# Changes at a nanobody interface, one variant at a time

The target is a Rap1a immunity protein domain-containing protein from unclassified Synechococcus, and its sequence is: MKNQSIKTLALLGGLLLTTAPAKADQGQFWFAYNVGEGTSLCMATEAGMLPKGYAAEYMQASYVEAEADPDLIPFKQSFFKASQELKKIWPDCYE

The binder is a nanobody, numbered sequentially along its chain, and its starting sequence is: QVQLQESGGGLVQPGGSLRLSCAASGTDYPLLIMGWYRQAPGKERELVASIRLFGLTKYAESVEGRFTISRDNVKNTLYLQMNSLKPEDTAMYYCRDRVSGSWGQGTQVTVSS

Backbone model:
């Protein structure tokens, strides 16, 4: 998970936009990654290491970035699903 | 209020290196989603590199392999190591805290023979 550069793969493999299993795998990656970040931020907040509200603001900045980044736009449903899962798991952090 | 101050810019020959720093103040917690941006005269500000909570990074294609973003959460300082500099890297460089949306004032990097 060093660089998430889809552009390098596209240059090597030609046009893969319609059938690539790697894109489906990337959707699951982004879901898990965002749930992981949101969980860690909430745990840090409960431990007193972050101010209340910061975790929600961080995750909001992440969702805004995903809507503006061409490399992330194909996975925006994964970001949305992660945001809903975080509200379910951590309602005190993610109303 | 989050305040950001960049430093480390300067004049350097092509092929040279610079290390930019961005010191954060006005907060008592680390800034966890940060980025470096640059703006050349007459051009729009563009993302150069970003870093997230777990250290996931993203680079503009034009700098990948030459620039490295990093941070020190104890010092609340963001870094950009710039190697193999080209004249095309000449720009004002800004750091940004993506949570607050705050920008620094910028530091000039000039790559010229």

All the structures and outcomes below are computed by models, and none has been tested by experiment.

1. When you have a moment, I would like to know how the variant with isoleucine in place of Leu32 compares with the best design so far in its predicted affinity for the target. Leu32 sits in CDR1, where it packs against the target's Leu50, Tyr54 and Tyr58, and its backbone hydrogen-bonds to Tyr54. The variant is predicted to fall far short, so Leu32 stays. Ile32 still packs against Tyr54 and Tyr58, but the contact with Leu50 and the backbone hydrogen bond are both gone. The two side chains are equally greasy and differ only in shape, so shape probably matters here.

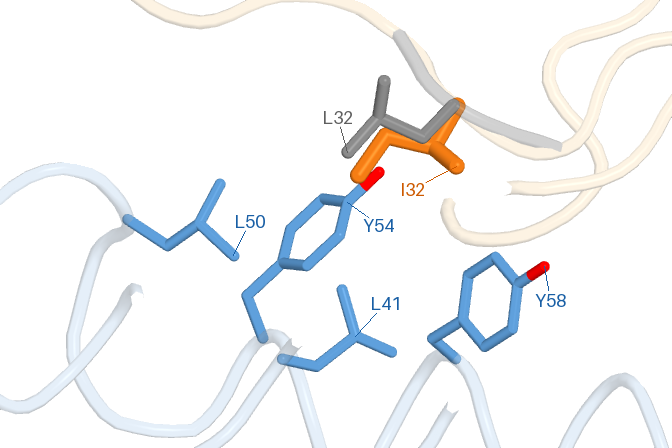
Isoleucine in place of the binder's Leu32, near the target's Leu41, Leu50, Tyr54 and Tyr58, with the old binder laid onto the new pose; the old side chain is gray, the new one orange and the target's residues blue. In every panel, a dashed line is a polar contact in that particular model; some don't hold up in repeat predictions, and the text doesn't count them.

2. Is the variant with arginine in place of Tyr29 worth synthesizing if the goal is tighter binding? Tyr29, also in CDR1, packs against the target's Pro51 and Tyr54. No, it is predicted to bind far worse, and Tyr29 is kept. Arg29 covers the same two target residues and even adds a hydrogen bond to Tyr54. The losses are next door, in CDR2: the binder's Leu53 no longer packs against the target's Glu37 and Leu41, and its backbone hydrogen bond to Tyr58 disappears. The likely reason is that the new contact does not make up for those losses.

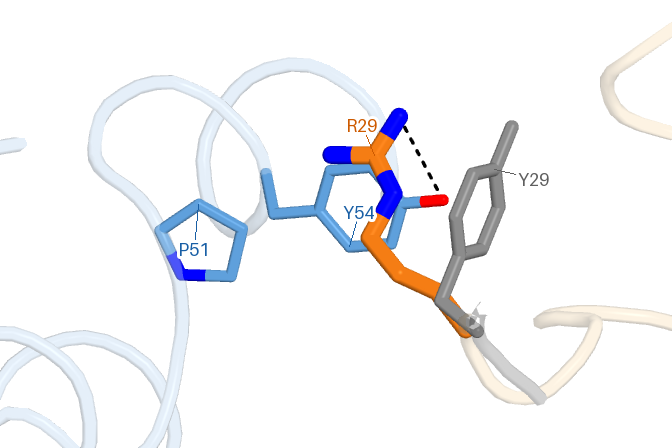
Arginine in place of the binder's Tyr29, near the target's Pro51 and Tyr54, with the old binder laid onto the new pose.

3. Does glutamate in place of Leu32 strengthen how the binder holds onto the target? This is the CDR1 residue from the first variant, with its packing against the target's Leu50, Tyr54 and Tyr58 and its backbone hydrogen bond to Tyr54. No, the models expect much weaker binding, and Leu32 stays again. Glu32 keeps only the packing against Tyr58. A charged side chain is a poor partner for a greasy residue such as Leu50, which probably explains much of the drop.

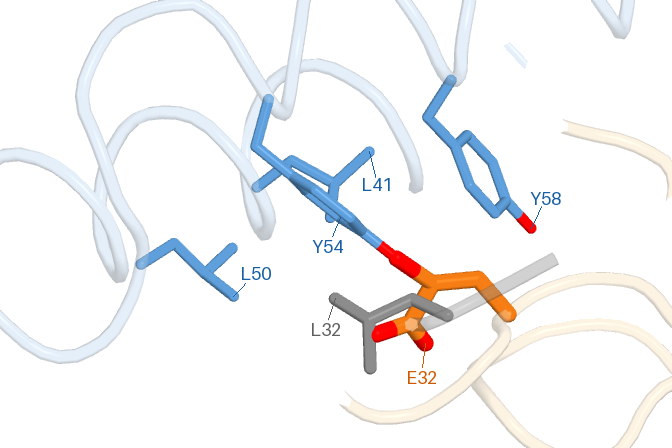
Glutamate in place of the binder's Leu32, near the target's Leu41, Leu50, Tyr54 and Tyr58.

4. How does a variant with two changes, leucine in place of Pro30 and phenylalanine in place of Leu53, compare with the best design so far in predicted affinity? Pro30, in CDR1, has only a light contact with the target's Tyr54. Leu53, in CDR2, packs against the target's Glu37, Leu41 and Tyr58, and its backbone hydrogen-bonds to Tyr58. The variant is predicted to fall short, and neither change is carried forward. Leu30 touches Tyr54 as lightly as proline did. Phe53 actually gains contacts, packing against Ser40 as well and adding a backbone hydrogen bond to Glu37, and the backbone of the binder's Phe54 also bonds to Glu37. The contacts therefore do not explain the result, and the two changes cannot be judged separately.

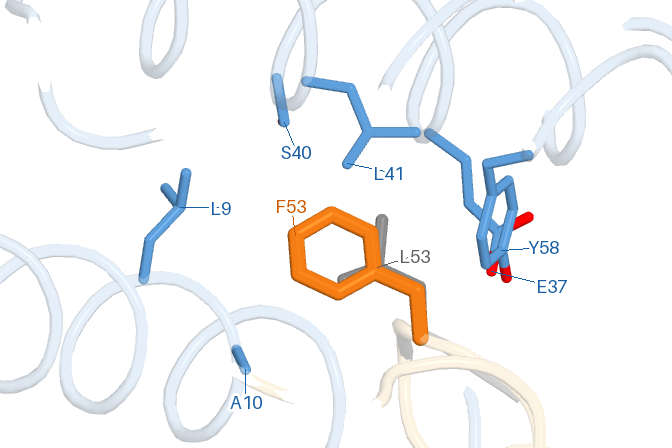
Phenylalanine in place of the binder's Leu53, near the target's Glu37, Ser40, Leu41 and Tyr58, with the old binder laid onto the new pose.

5. Is a variant with serine in place of Leu53 and lysine in place of Val99 worth synthesizing for tighter binding? Leu53 makes the CDR2 contacts just described, while Val99, in CDR3, packs against the target's Tyr54, Glu57 and Tyr58. No, it is predicted to bind far worse, and both original residues stay. The model cannot place this variant on the target with confidence, so there are no new contacts to read. Swapping two greasy side chains for a small polar one and a charged one probably costs packing, but this variant cannot say which change does more harm.

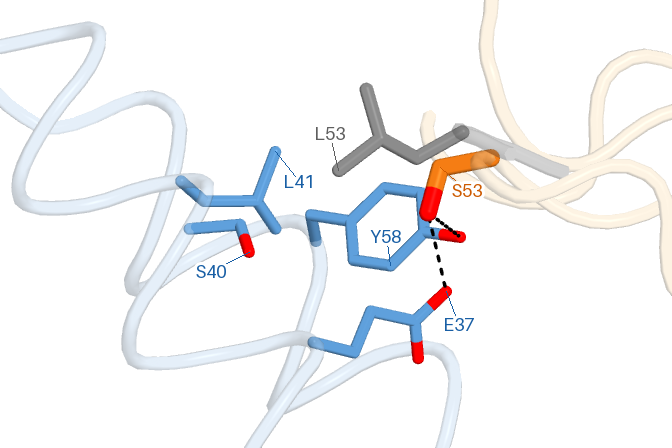
Serine in place of the binder's Leu53, near the target's Glu37, Ser40, Leu41 and Tyr58.

6. Does serine in place of Arg52 strengthen the binder's hold? Arg52, in CDR2, forms salt bridges with the target's Glu37 and Glu65, hydrogen-bonds to Ser62 and packs against Tyr33. No, binding is predicted to become much weaker, and Arg52 remains. Here too the model finds no placement it trusts, so the new contacts are unknown. Serine has no charge and is far shorter than arginine, so it cannot form either salt bridge, which is the likely reason for the loss.

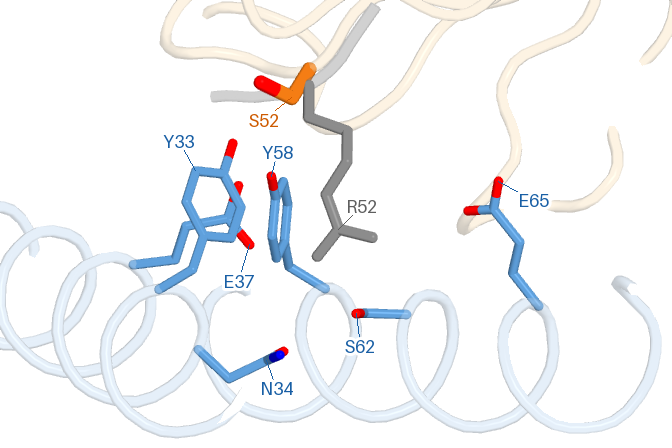
Serine in place of the binder's Arg52, near the target's Tyr33, Asn34, Glu37, Tyr58, Ser62 and Glu65, with the variant laid onto the earlier design's pose.

7. When you have a moment, how does the variant with alanine in place of Val99 compare with the best design so far in its predicted hold on the target? Val99 packs against the target's Tyr54, Glu57 and Tyr58. The variant is predicted to do worse, so Val99 stays. Ala99 still reaches Tyr54 and Tyr58 but not Glu57. Around it, the binder's Leu32 stops packing against both tyrosines and Leu53 stops packing against Tyr58, while Tyr29 picks up Leu50. Alanine is smaller than valine and probably fills this spot less well.

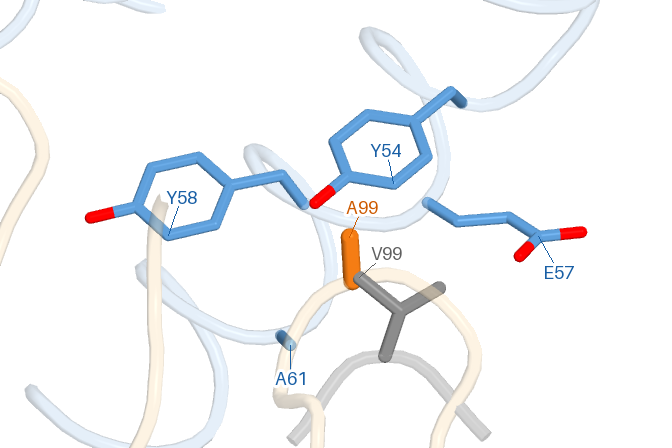
Alanine in place of the binder's Val99, near the target's Tyr54, Glu57, Tyr58 and Ala61.

8. Is a variant with arginine in place of Tyr29 and alanine in place of Leu53 worth synthesizing for tighter binding? Tyr29 packs against the target's Pro51 and Tyr54; Leu53 packs against Glu37, Leu41 and Tyr58, with a backbone hydrogen bond to Tyr58. Yes, it is predicted to bind better, and both changes are carried forward. Arg29 now forms a salt bridge with the target's Glu57, which is a natural match of opposite charges. Ala53 keeps the backbone hydrogen bond and the packing against Tyr58. The binder's Pro30 gains packing against Leu50 and Pro51 and a backbone hydrogen bond to Tyr54, while Phe54 gives up Tyr33 and Gly36. Arginine at 29 does badly without the alanine, so the gain seems to depend on the combination; alanine alone is not tried.

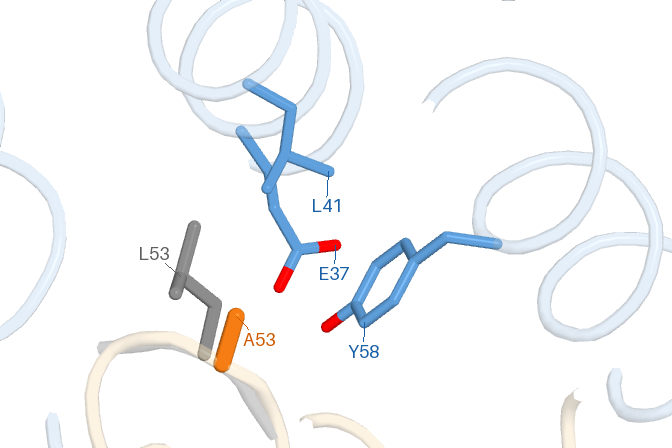
Alanine in place of the binder's Leu53, near the target's Glu37, Leu41 and Tyr58, with the old binder laid onto the new pose.

9. Does glycine in place of Phe54 strengthen how the binder holds onto the target? In the best design so far, Phe54 in CDR2 packs against the target's Glu37, Ser40 and Leu41. No, binding is predicted to be far weaker, and Phe54 is kept. Gly54 has only faint contact with Tyr33 and Glu37, and the binder's Pro30 also loses its packing against Pro51 and Tyr54. Glycine has no side chain to replace the large aromatic ring, which is the likely cause.

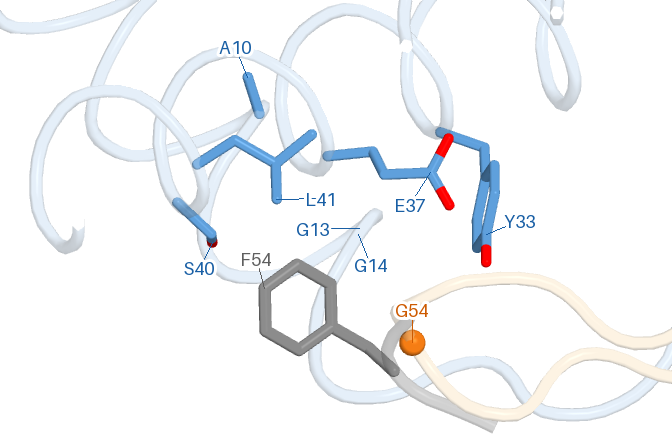
Glycine in place of the binder's Phe54, near the target's Tyr33, Glu37, Ser40 and Leu41.

10. How does a variant with valine in place of Leu31 and phenylalanine in place of Ala53 compare with the best design so far in predicted affinity? Leu31, in CDR1, only grazes the target's Tyr54, while Ala53 packs against Tyr58 and hydrogen-bonds to it through its backbone. The variant is predicted to fall short, and neither change is kept. Val31 has no lasting contact with the target. Phe53 keeps the backbone bond and packs against Leu41, Leu50, Tyr54 and Tyr58, but the binder's Leu32 loses both its packing against Tyr54 and its backbone hydrogen bond there. The larger ring may be what disturbs Leu32, though with two changes made together this stays uncertain.

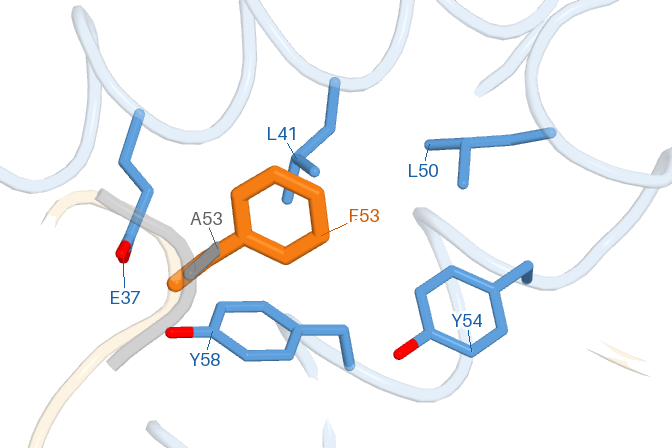
Phenylalanine in place of the binder's Ala53, near the target's Glu37, Leu41, Leu50, Tyr54 and Tyr58.

11. Is the variant with histidine in place of Arg98 worth synthesizing for tighter binding? Arg98, in CDR3, packs against the target's Glu65 and forms a salt bridge with it. Yes, the models expect better binding, and His98 joins the best design so far. His98 still packs against Glu65, though without the salt bridge. In exchange, the binder's framework residue Tyr37 hydrogen-bonds to Glu65 and Ile33 packs against Ser62, while Leu56 loses a contact with Thr18. The smaller histidine may suit this spot because Glu65 finds another polar partner in Tyr37.

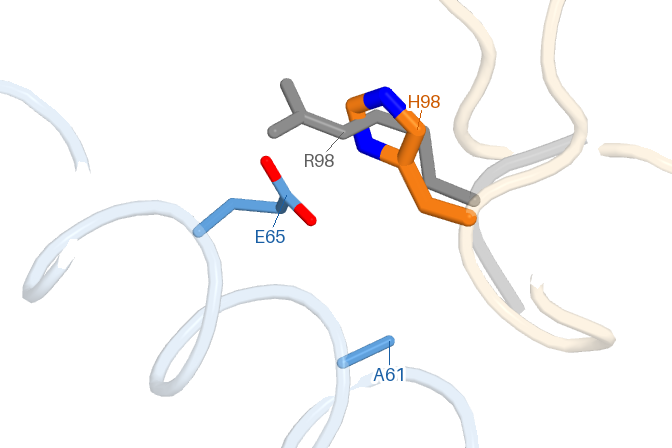
Histidine in place of the binder's Arg98, near the target's Ala61 and Glu65.

12. Does lysine in place of Arg96 strengthen the binder's hold? Arg96, in CDR3, forms a salt bridge with the target's Glu65. No, binding is predicted to stay about where it was, so the change is not adopted. Lys96 carries the same positive charge but makes no steady contact with the target. That suggests the salt bridge from position 96 contributes little in this design.

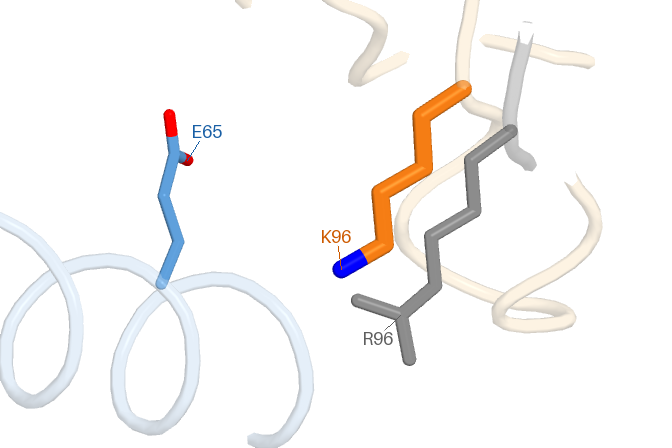
Lysine in place of the binder's Arg96, near the target's Glu65.

13. When you have a moment, how does the variant with asparagine in place of Ala53 compare with the best design so far in predicted affinity? Ala53 packs against the target's Tyr58 and hydrogen-bonds to it through its backbone. The variant is predicted to fall far short, and Ala53 stays. The model offers no trustworthy placement, so the contacts cannot show why. Asparagine is larger and more polar than alanine, and either property may be unwelcome here.

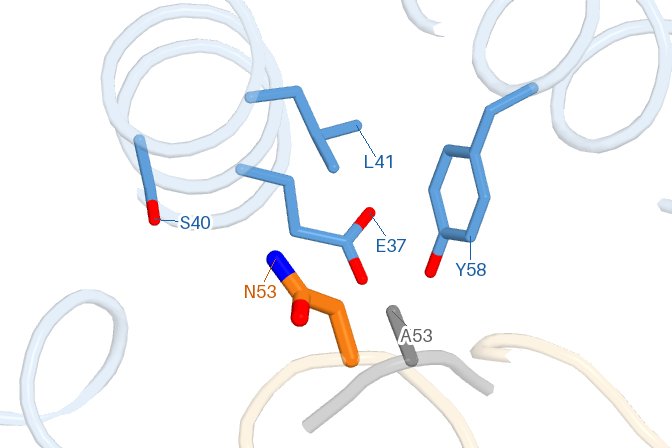
Asparagine in place of the binder's Ala53, near the target's Glu37, Ser40, Leu41 and Tyr58.

14. Is the variant with valine in place of Ala53 worth synthesizing for tighter binding? The starting point is the same small residue, with its packing and backbone hydrogen bond to the target's Tyr58. No, it is predicted to bind far worse, and Ala53 is kept. Val53 retains both contacts and adds packing against Glu37 and Leu41. Elsewhere in the binder, Arg29, Leu47 and Ser50 each gain a contact, while Pro30 loses Pro51, Leu32 loses its backbone hydrogen bond to Tyr54 and Ile33 loses Ser62. The lost contacts in CDR1 may matter, but the tally does not clearly account for so large a drop.

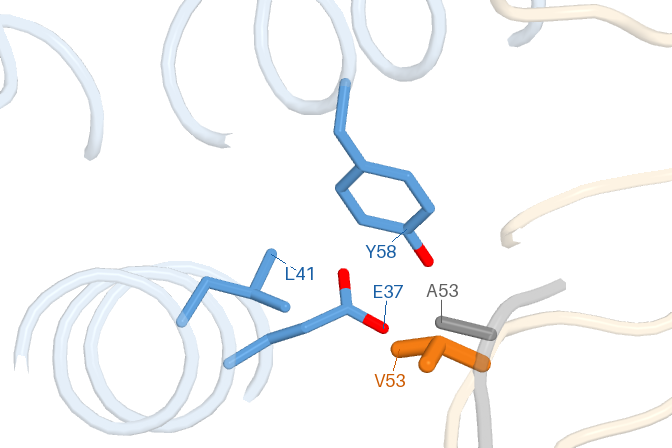
Valine in place of the binder's Ala53, near the target's Glu37, Leu41 and Tyr58.

15. Does leucine in place of Ile33 strengthen how the binder holds onto the target? Ile33, in CDR1, packs against the target's Tyr58 and Ser62. Yes, binding is predicted to improve, and Leu33 is carried forward. Leu33 keeps both contacts and adds Ala61, although the binder's Arg52 loses its packing against Tyr33 and a hydrogen bond to Asn34. Leucine is as greasy as isoleucine but shaped differently, and that shape probably suits this patch better.

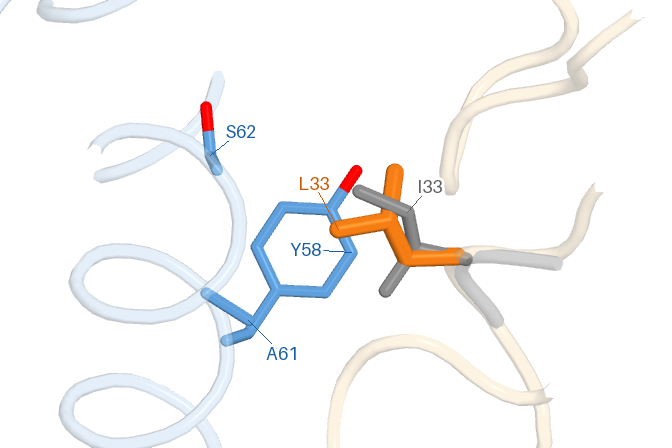
Leucine in place of the binder's Ile33, near the target's Tyr58, Ala61 and Ser62.

16. How does the variant with histidine in place of Ala53 compare with the best design so far in its predicted hold on the target? Ala53 still packs against the target's Tyr58 and hydrogen-bonds to it through its backbone. The variant is predicted to do worse, and Ala53 stays. His53 gains a good deal: packing against Glu37 and Leu41, a hydrogen bond to Ser40 and a backbone hydrogen bond to Glu37. Meanwhile the binder's Pro30 loses Pro51, Phe54 trades Leu41 for Tyr33 and Gly36, and Lys58 loses Leu72. Extra contacts at position 53 again fail to bring a better prediction, perhaps because a larger side chain unsettles its neighbors.

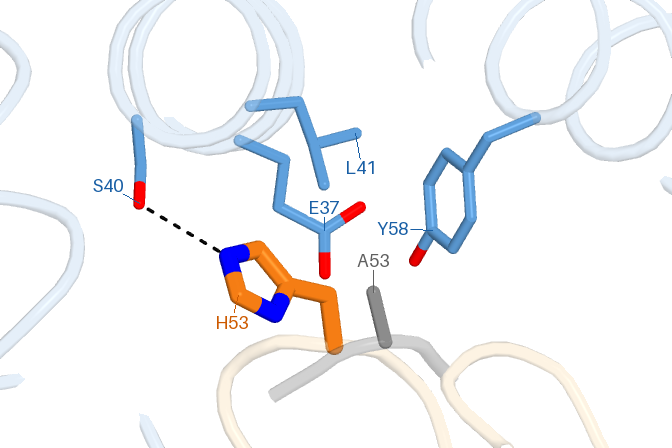
Histidine in place of the binder's Ala53, near the target's Glu37, Ser40, Leu41 and Tyr58.

The best design overall is the one reached with Leu33. It differs from the start by Arg29, Leu33, Ala53 and His98, and is predicted to bind far better than the starting nanobody. Its sequence is: QVQLQESGGGLVQPGGSLRLSCAASGTDRPLLLMGWYRQAPGKERELVASIRAFGLTKYAESVEGRFTISRDNVKNTLYLQMNSLKPEDTAMYYCRDHVSGSWGQGTQVTVSS

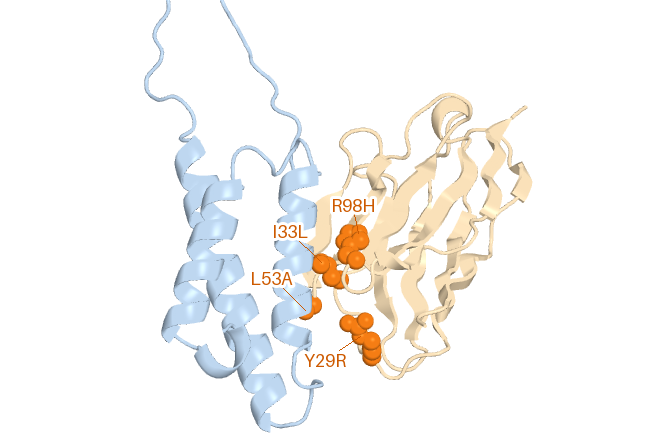
The whole final complex, with the target in pale blue, the binder in pale orange and the side chains that differ from the start as orange spheres.

What does this target want from a binder? The predictions favor a greasy CDR1 core facing the target's Leu50, Tyr54, Tyr58 and Ala61. Leucine is the best residue tried at both 32 and 33, and a charge at 32 is best avoided. In CDR2, they favor a long, positively charged arginine at 52 for Glu37 and a large aromatic ring at 54 against Glu37, Ser40 and Leu41. Position 53 is best kept small once Arg29 is in place: valine, asparagine and histidine all do worse there, as does phenylalanine, though that came with a second change. Arginine at 29 can pair with Glu57, but it is favored only together with Ala53.

In CDR3, valine at 99 is preferred to the smaller alanine, and histidine at 98 to arginine, even though Glu65 is negatively charged. Lys58, which forms salt bridges with the target's Asp69 and Asp71, and Leu56, which packs against Phe29, Trp30 and Tyr33, also look useful, but neither is varied here. The broader caution is that adding contacts at one position is not enough if neighboring ones are lost, and sometimes the contacts do not explain the prediction at all.